# Redesigning a minibinder against transcription elongation factor 1 homolog

The target was transcription elongation factor 1 homolog, a small eukaryotic protein that associates with RNA polymerase II. Its binding site comprised a helix bearing both hydrophobic and acidic side chains, together with neighboring loops.

Target sequence: MGKRKSSRKPQGSKKREPLETQFTCLFCNHPKAVTCKIDTTARIGYLKCKVCGQEWSHDTDALSEPIDVYSLWIDACEEVNKEN

Starting minibinder, 66 residues: SNEEEERKRLLWRRLKREAIQSLLEMKENGIKDPEKIREFIDNWAEKFAEIGKLEKFLRMVKIILN

Predicted starting complex, target first:
């Protein structure tokens, strides 16, 4: 489908590119399987993996972007792995 | 002070965003060369160390590239 439209000709040389909203799942490792969303009214970020079904959420603030939800998820996974 | 904590917090957030994007690009491009991964770590380590987040950065690298 159109999901592989690469817009990368010159690399980040001038205009702002939109931030990614899809990322690699930390559990199943499928690329672009996790979609991060933010409910700006509730100040809650959500993510869900369309492959393995993993779901996660965390509080956000007014400056949060979808990648920040993913970043917080990495932190949470890191704490679990560190204890093991 | 609160100003110092805010600066560190903003830097942590900004650096994490940039590093995550770069790591995911490396993974998507199939870059598995240990030397290139080490170069990536070396280029970023000082920035994270300045804000006391070096260990978190190193763990993030392992989680994303694993």
């Amino acid at each position: 489908m159109g999901k592989r439209k690469s817009s990368r000709k010159p690399q980040g040389s001038k205009k702002r590119e939109p931030l990614e909203t899809q990322f690699t799942c930390l559990f199943c490792n499928h690329p672009k399987a996790v979609t991060c969303k933010i409910d700006t009214t509730a100040r809650i970020g959500y993510l869900k993996c369309k492959v393995c079904g993993q779901e996660w959420s965390h509080d956000t603030d007014a400056l949060s972007e979808p990648i920040d939800v993913y970043s917080l998820w990495i932190d949470a996974c890191e704490e679990v792995n560190k204890e093991n | 002070s609160n100003e110092e904590e805010e600066r560190k917090r903003l830097l942590w957030r900004r650096l994490k965003r940039e590093a995550i994007q770069s790591l995911l690009e490396m993974k998507e491009n199939g870059i598995k060369d240990p030397e290139k991964i080490r170069e990536f770590i070396d280029n970023w380590a000082e920035k994270f160390a300045e804000i006391g987040k070096l260990e978190k950065f190193l763990r993030m690298v392992k989680i994303i590239l694993n």

The binder met the site with its first and third helices. Binder Ile20, Met60, Ile63 and Ile64 gathered around target Ile74, while nearby lysines and arginines paired with the target's acidic groups.

Each trial made one or two substitutions in the best design so far, called the reference. All structures and binding effects described here were computed, and experiments would be needed to confirm them.

## Trial 1: Arg17 to Gln and Ile63 to Val

Binder Arg17, in the first helix, formed a salt bridge with target Asp68, hydrogen-bonded to the Leu63 backbone and lay against Glu65 and Ile67. Binder Ile63, in the third helix, touched target Leu26, Ile74, Cys77 and Glu78. With Gln and Val in their respective places, predicted binding was far weaker.

Gln17 kept only target Ile67, Val63 lost target Cys77, and the binder shifted, breaking the bonds from its Arg13 to target Asp61 and Ser64. Lost charge pairing, reduced packing or both could have been responsible.

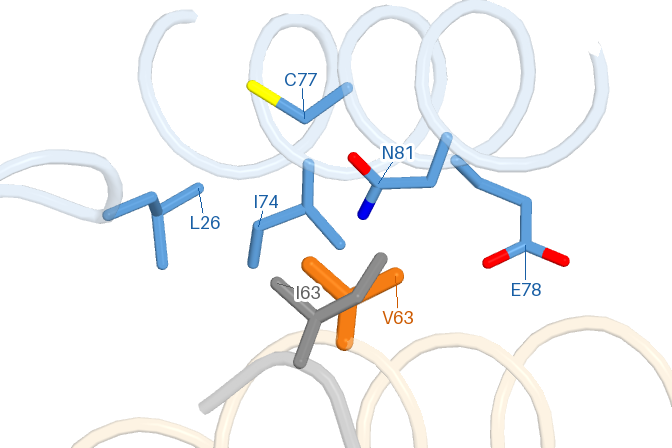
Binder Ile63 to Val, with the old side chain in gray, the new one in orange, and target Leu26, Ile74, Cys77 and Glu78 in blue. Throughout, dashed lines are the polar contacts of just the one model drawn; the text follows the consensus of the predictions, so the two can differ.

## Trial 2: Glu18 to Tyr and Glu25 to Arg

Neither of these glutamates in the binder's first helix had a lasting contact with the target. The design carrying Tyr18 and Arg25 came out ahead in the prediction and became the reference.

Tyr18 rested against target Glu17 and Leu19, and Arg25 formed a salt bridge with that same Glu17. Binder Arg17 and Gln21 also gained contacts with this target loop. Trading two negative charges for a ring and a positive charge probably suited a loop that mixes glutamates with a leucine, although neither substitution was tested alone.

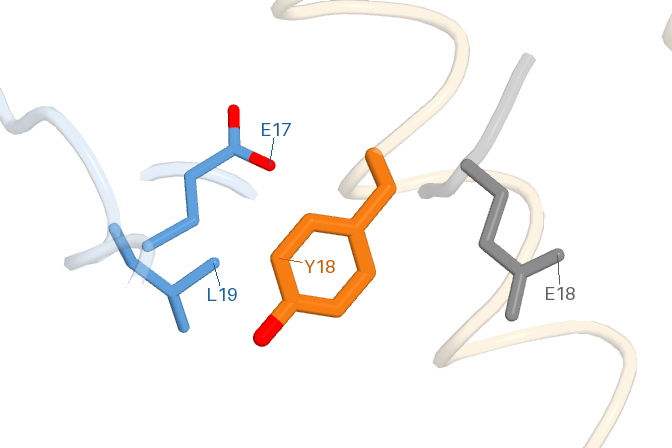
Binder Glu18 to Tyr, beside target Glu17 and Leu19.

## Trial 3: Lys16 to Glu

Binder Lys16, in the first helix, made a hydrogen bond to target Ser71 and a salt bridge to Asp75. Reversing its charge with Glu weakened predicted binding.

Glu16 kept the hydrogen bond but could not pair with another acid. Binder Lys56 picked up target Asp75, while binder Met60 lost touch with target Ile74. The replacement bridge apparently did not make up for these losses.

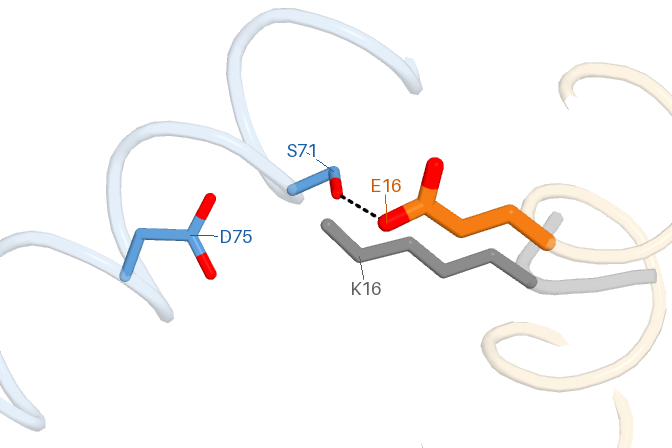
Binder Lys16 to Glu, beside target Ser71 and Asp75.

## Trial 4: Arg59 to Gln

In the third helix, binder Arg59 lay against target Glu78 and formed a salt bridge with it. Substituting Gln left predicted binding about the same, so the reference stayed.

Gln59 still touched Glu78, which gained a salt bridge from binder Lys56 and a hydrogen bond from the binder's Met60 backbone. These neighbors may have compensated for the missing arginine.

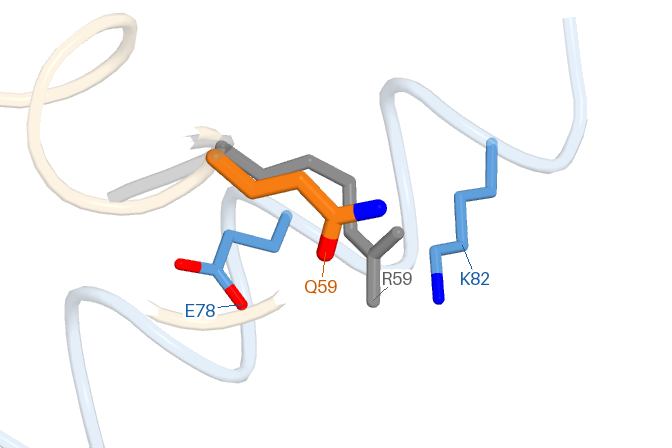
Binder Arg59 to Gln, near target Glu78 and Lys82.

## Trial 5: Gln21 to Tyr and Arg25 to Asn

Binder Gln21, in the first helix, hydrogen-bonded to the target backbone at Pro18 and Glu20 and touched Leu19, Glu20 and Ile67. Binder Arg25 paired with target Glu17. The variant with Tyr21 and Asn25 came out behind in the prediction.

Tyr21 touched target Glu20 and Ile67 without either backbone bond, and Asn25 found no stable partner. Binder Arg17 and Tyr18 also let go of target Leu19. Together, the substitutions seem to have loosened the hold on the loop.

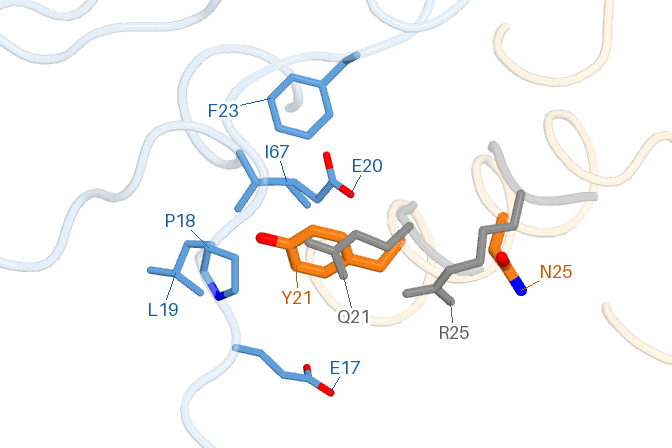
Binder Gln21 to Tyr and Arg25 to Asn, with target Glu17, Pro18, Leu19, Glu20 and Ile67.

## Trial 6: Arg14 to Tyr

Binder Arg14, in the first helix, donated a hydrogen bond to the backbone of target Gly12. Predicted binding was stronger with Tyr, and the substitution was carried forward.

Tyr14 made no persistent target contact in this model, so the contacts do not explain the gain. One possibility is that it helped to remove a positive charge near the target's lysine- and arginine-rich opening stretch.

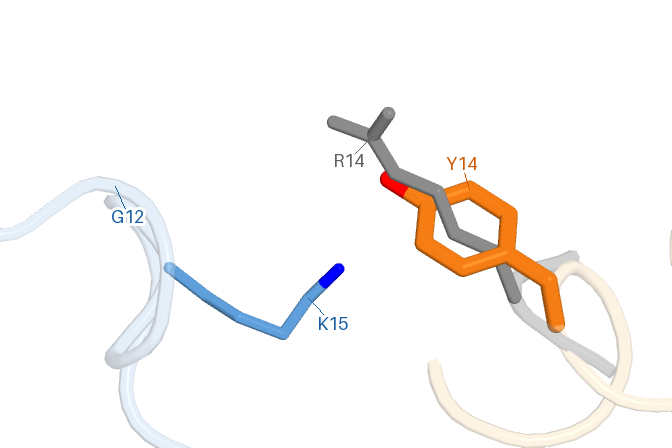
Binder Arg14 to Tyr, near target Gly12 and Lys15.

## Trial 7: Ile63 to Asn

In the reference, binder Ile63 sat against target Leu26, Ile74 and Glu78. Changing it to Asn gave weaker predicted binding.

Asn63 only grazed those residues, and binder Met60 lost its contact with target Ile74. Although similar in size to isoleucine, polar asparagine was probably a poor match for this largely hydrophobic patch.

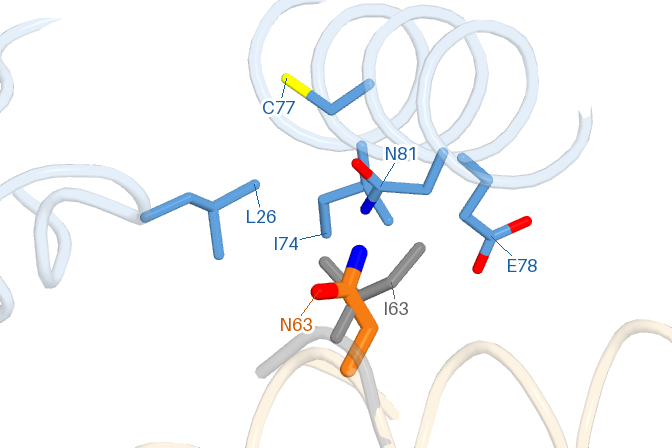
Binder Ile63 to Asn, among target Leu26, Ile74, Cys77 and Glu78.

## Trial 8: Ile63 to Leu and Asn66 to Gln

Binder Ile63, on the same patch, became Leu, while the terminal Asn66, which only brushed target Asn29, became Gln. The pair finished about level with the reference in the prediction and was not kept.

Leu63 touched target Ile74, Cys77 and Glu78 but not Leu26, and Gln66 made only glancing contacts with target Asn29 and Asn81. The patch appeared to accept another hydrophobic side chain of equal size.

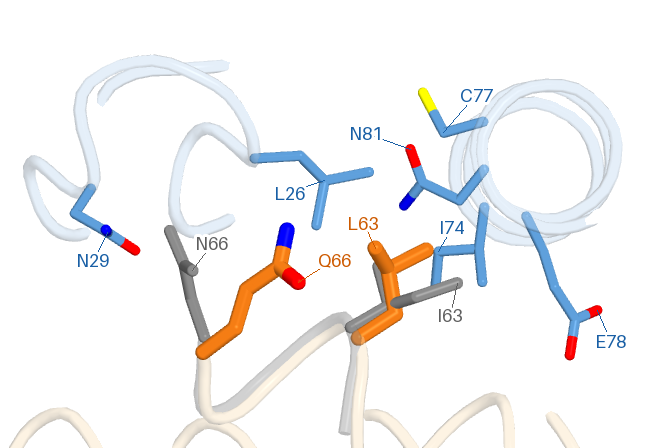
Binder Ile63 to Leu and Asn66 to Gln, with target Leu26, Asn29, Ile74, Cys77, Glu78 and Asn81.

## Trial 9: Lys16 to Glu

This substitution recurred, now in the reference containing Tyr14, where binder Lys16 still bonded to target Ser71 and Asp75. The variant came out far behind in the prediction.

Glu16 held on to Ser71 but placed its negative charge close to Asp75. Repulsion in place of attraction likely outweighed the contacts gained by binder Arg13, Tyr18 and Lys56.

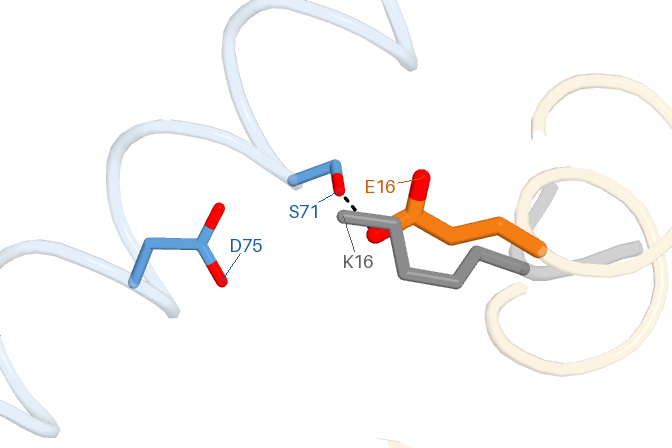
Binder Lys16 to Glu, shown with target Ser71 and Asp75.

## Trial 10: Arg17 to Leu and Lys27 to Thr

Binder Arg17 bridged to target Asp68, bonded to the Leu63 backbone and touched Leu19, Glu65 and Ile67. Farther along the first helix, binder Lys27 hydrogen-bonded to target Asn29. Introducing Leu17 and Thr27 made predicted binding much weaker.

Leu17 lay against target Ile67 and Asp68 without polar bonds, and Thr27 had no regular partner. Binder Gln21 and Glu28 each lost a packing contact as well. The missing polar bonds are a plausible cause, but the cost cannot be divided between the substitutions.

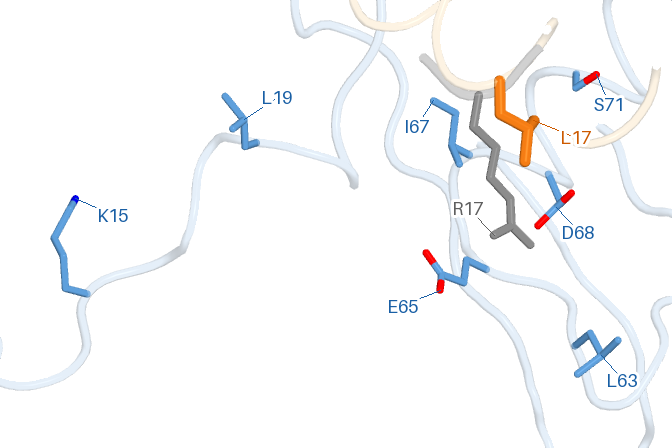
Binder Arg17 to Leu, with target Leu19, Leu63, Glu65, Ile67 and Asp68.

## Trial 11: Lys16 to Arg

Binder Lys16, the partner of target Ser71 and Asp75, was exchanged for Arg. This design came out ahead in the prediction and took over as the reference.

The new arginine kept the Asp75 salt bridge and lay against Ser71. Elsewhere, binder Tyr14 gained packing and a hydrogen bond with the target's own Arg16, and binder Lys56 paired with target Asp75. Arginine's longer reach and broader charged group may have fitted this spot better while preserving the charge.

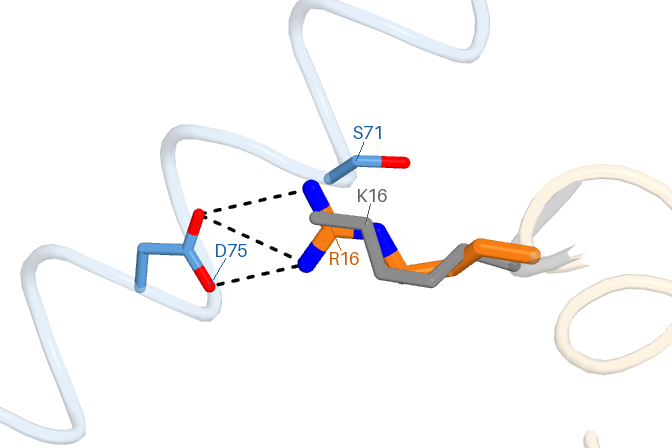
Binder Lys16 to Arg, beside target Ser71 and Asp75.

## Trial 12: Arg16 to Lys and Asn66 to Gln

Binder Arg16, in contact with target Ser71 and Asp75, returned to Lys, and binder Asn66, lightly touching target Asn29, became Gln. Predicted binding was weaker.

Lys16 bonded to Ser71 and Asp75 as before, and Gln66 made a backbone hydrogen bond to Asn29, but binder Lys56 lost its bridge to target Glu78. Since trial 11 isolated the difference between Lys and Arg, the reversal was the likelier cause.

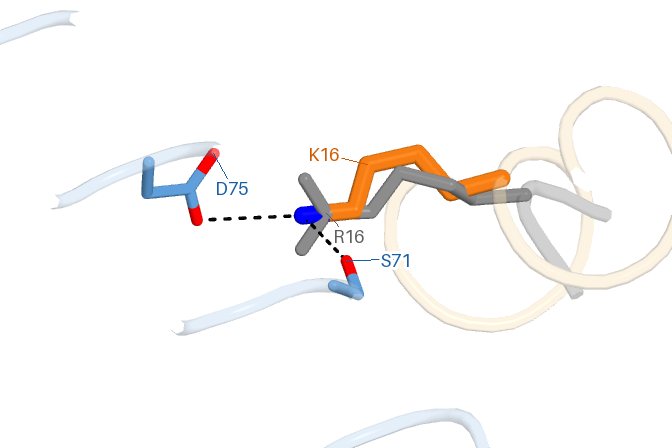
Binder Arg16 to Lys, beside target Ser71 and Asp75.

## Trial 13: Arg16 to Tyr

Tyr replaced binder Arg16, which had rested on target Ser71 and paired with Asp75. The prediction put this variant far behind the reference.

The ring still touched Ser71, but the salt bridge disappeared. Binder Tyr14 also parted from target Arg16, and binder Gln21 from target Ile67. A bulky neutral ring probably both removed a useful charge and disturbed its neighbors.

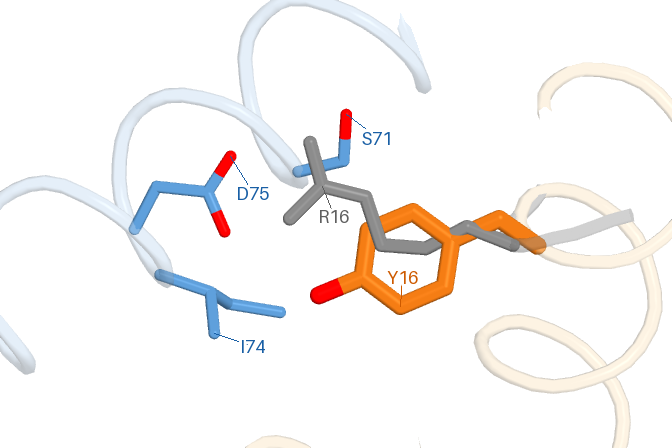
Binder Arg16 to Tyr, with target Ser71, Ile74 and Asp75.

## Trial 14: Tyr14 to Glu and Lys56 to Asn

Binder Tyr14 lay against target Arg16 and hydrogen-bonded to it, while binder Lys56, in the third helix, bridged to target Asp75 and Glu78. With Glu14 and Asn56, predicted binding was essentially unchanged, and the reference was retained.

Glu14 formed a salt bridge with target Arg16, whereas Asn56 made no lasting contact. Either both substitutions mattered little, or a gain at one offset a loss at the other.

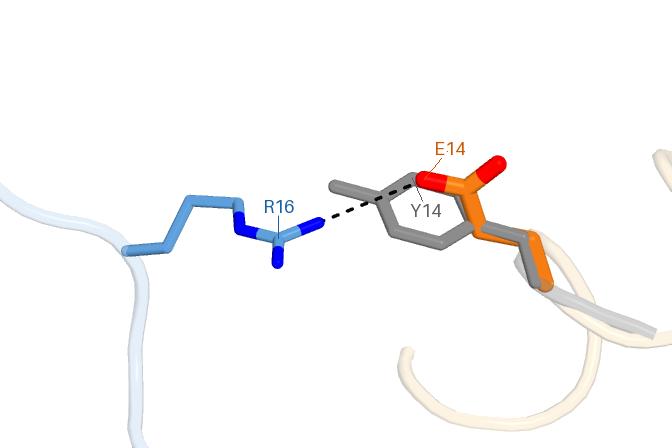
Binder Tyr14 to Glu, beside target Arg16.

## Trial 15: Glu28 to Asn

Binder Glu28, late in the first helix, hydrogen-bonded to target Thr24, touched Pro31 and paired with Lys32. The Asn variant roughly tied with the reference in the prediction and was not adopted.

Asn28 preserved the first two contacts and lost only the salt bridge. That bridge evidently added little, as is common for charge pairs exposed to water.

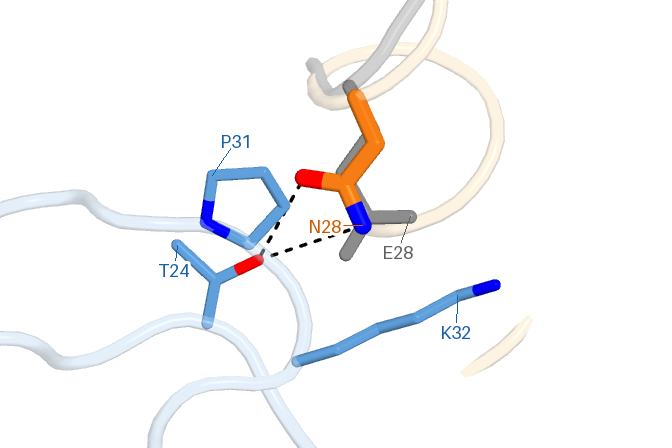
Binder Glu28 to Asn, with target Thr24, Pro31 and Lys32.

## Trial 16: Ile64 to Trp

Binder Ile64, in the third helix, touched target Ile74. Predicted binding became far weaker when Trp took its place.

Trp64 kept that contact and added packing and a hydrogen bond with target Tyr70. However, binder Arg13 lost its bridge to target Asp68, binder Tyr14 left target Arg16, and binder Glu28 came close to the like-charged target Glu20. Accommodating the large ring may have cost more across the interface than it gained locally.

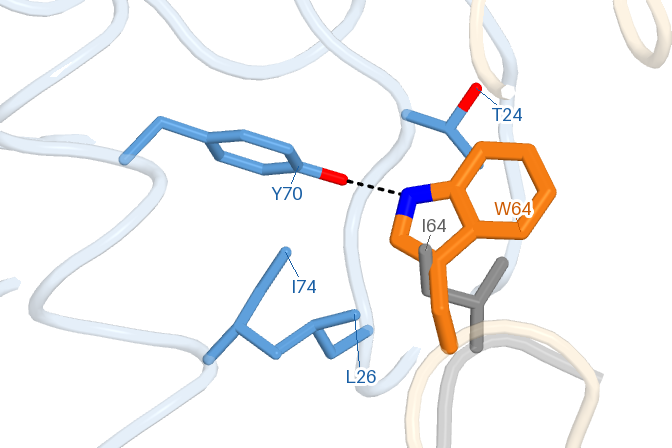
Binder Ile64 to Trp, with target Thr24, Leu26, Tyr70 and Ile74.

## Trial 17: Lys56 to Gln

Binder Lys56, which bridged to target Asp75 and Glu78, was now changed alone, to Gln. Predicted binding hardly moved, and the reference stood.

Gln56 had no consistent contact with the target. Along with trial 14, this suggests that the lysine's bridges were dispensable, perhaps because binder Arg16 and Arg59 already paired with the same acids.

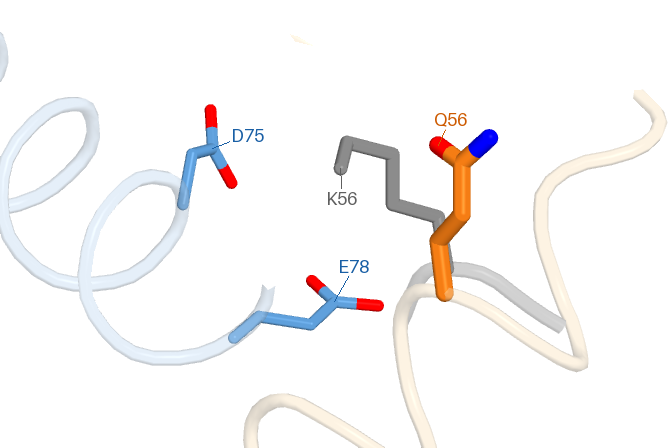
Binder Lys56 to Gln, near target Asp75 and Glu78.

## Trial 18: Arg16 to Gln

Gln was substituted for binder Arg16 at its contact with target Ser71 and Asp75. The design came out behind in the prediction.

Gln16 hydrogen-bonded to Ser71 but offered Asp75 no charge, and binder Tyr14 lost its hydrogen bond to target Arg16. As with Glu and Tyr here, contact with the serine apparently could not replace the salt bridge.

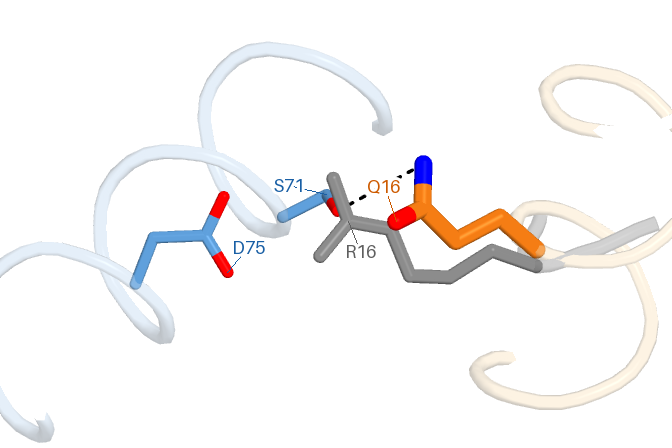
Binder Arg16 to Gln, beside target Ser71 and Asp75.

## Trial 19: Arg17 to Glu

Binder Arg17 engaged target Leu19, Glu65, Ile67, Asp68 and the Leu63 backbone. Replacing it with Glu left predicted binding much weaker.

The complex could not be modelled reliably, so no new contacts could be assigned. A likely reason is that the substitution removed the arginine's bonds and presented a negative charge to an already acidic surface.

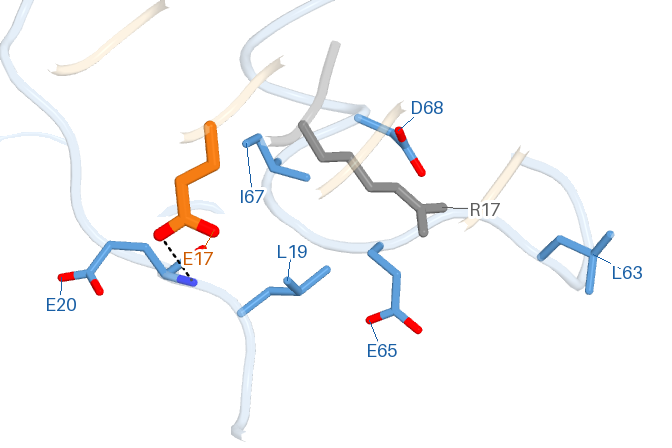
Binder Arg17 to Glu, with target Leu19, Leu63, Glu65, Ile67 and Asp68.

## The final design and what the target wants

The best design was the reference established in trial 11. It carried Arg14 to Tyr, Lys16 to Arg, Glu18 to Tyr and Glu25 to Arg. Its interface was modelled with confidence, and its predicted binding was far stronger than that of the starting design.

Final sequence: SNEEEERKRLLWRYLRRYAIQSLLRMKENGIKDPEKIREFIDNWAEKFAEIGKLEKFLRMVKIILN

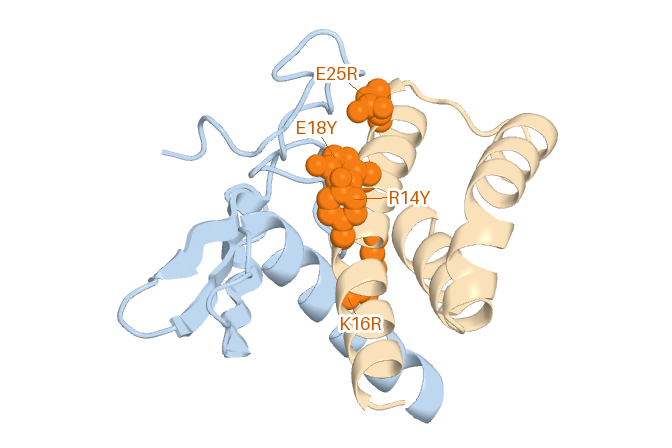
The final complex, with the target in pale blue, the binder in pale orange and the side chains that differ from the start as orange spheres.

The predictions favor arginines at binder positions 16 and 17, facing target Asp75 and Asp68. At 16, Arg was preferred to Lys, and neutral or acidic replacements fell behind. Every variant lacking Arg17 fell far behind, although only Glu was tested alone.

They also favor engaging the target loop from Glu17 to Glu20 through binder Tyr18, Gln21 and Arg25, which supplied a ring for packing, an amide for backbone hydrogen bonds and a positive charge. That evidence came from paired substitutions. At binder position 14, Tyr was preferred to Arg, for uncertain reasons.

Around target Ile74, the predictions favor medium-sized hydrophobic side chains: Ile or probably Leu at binder position 63, and Ile at 64. Binder Ile20, Leu24 and Met60 completed the hydrophobic face but were never varied. The salt bridges of binder Glu28, Lys56 and Arg59 could each be given up with little predicted effect. The substitutions to avoid are acids at binder positions 16 and 17, a polar residue such as Asn at 63, and bulky rings such as Tyr at 16 or Trp at 64.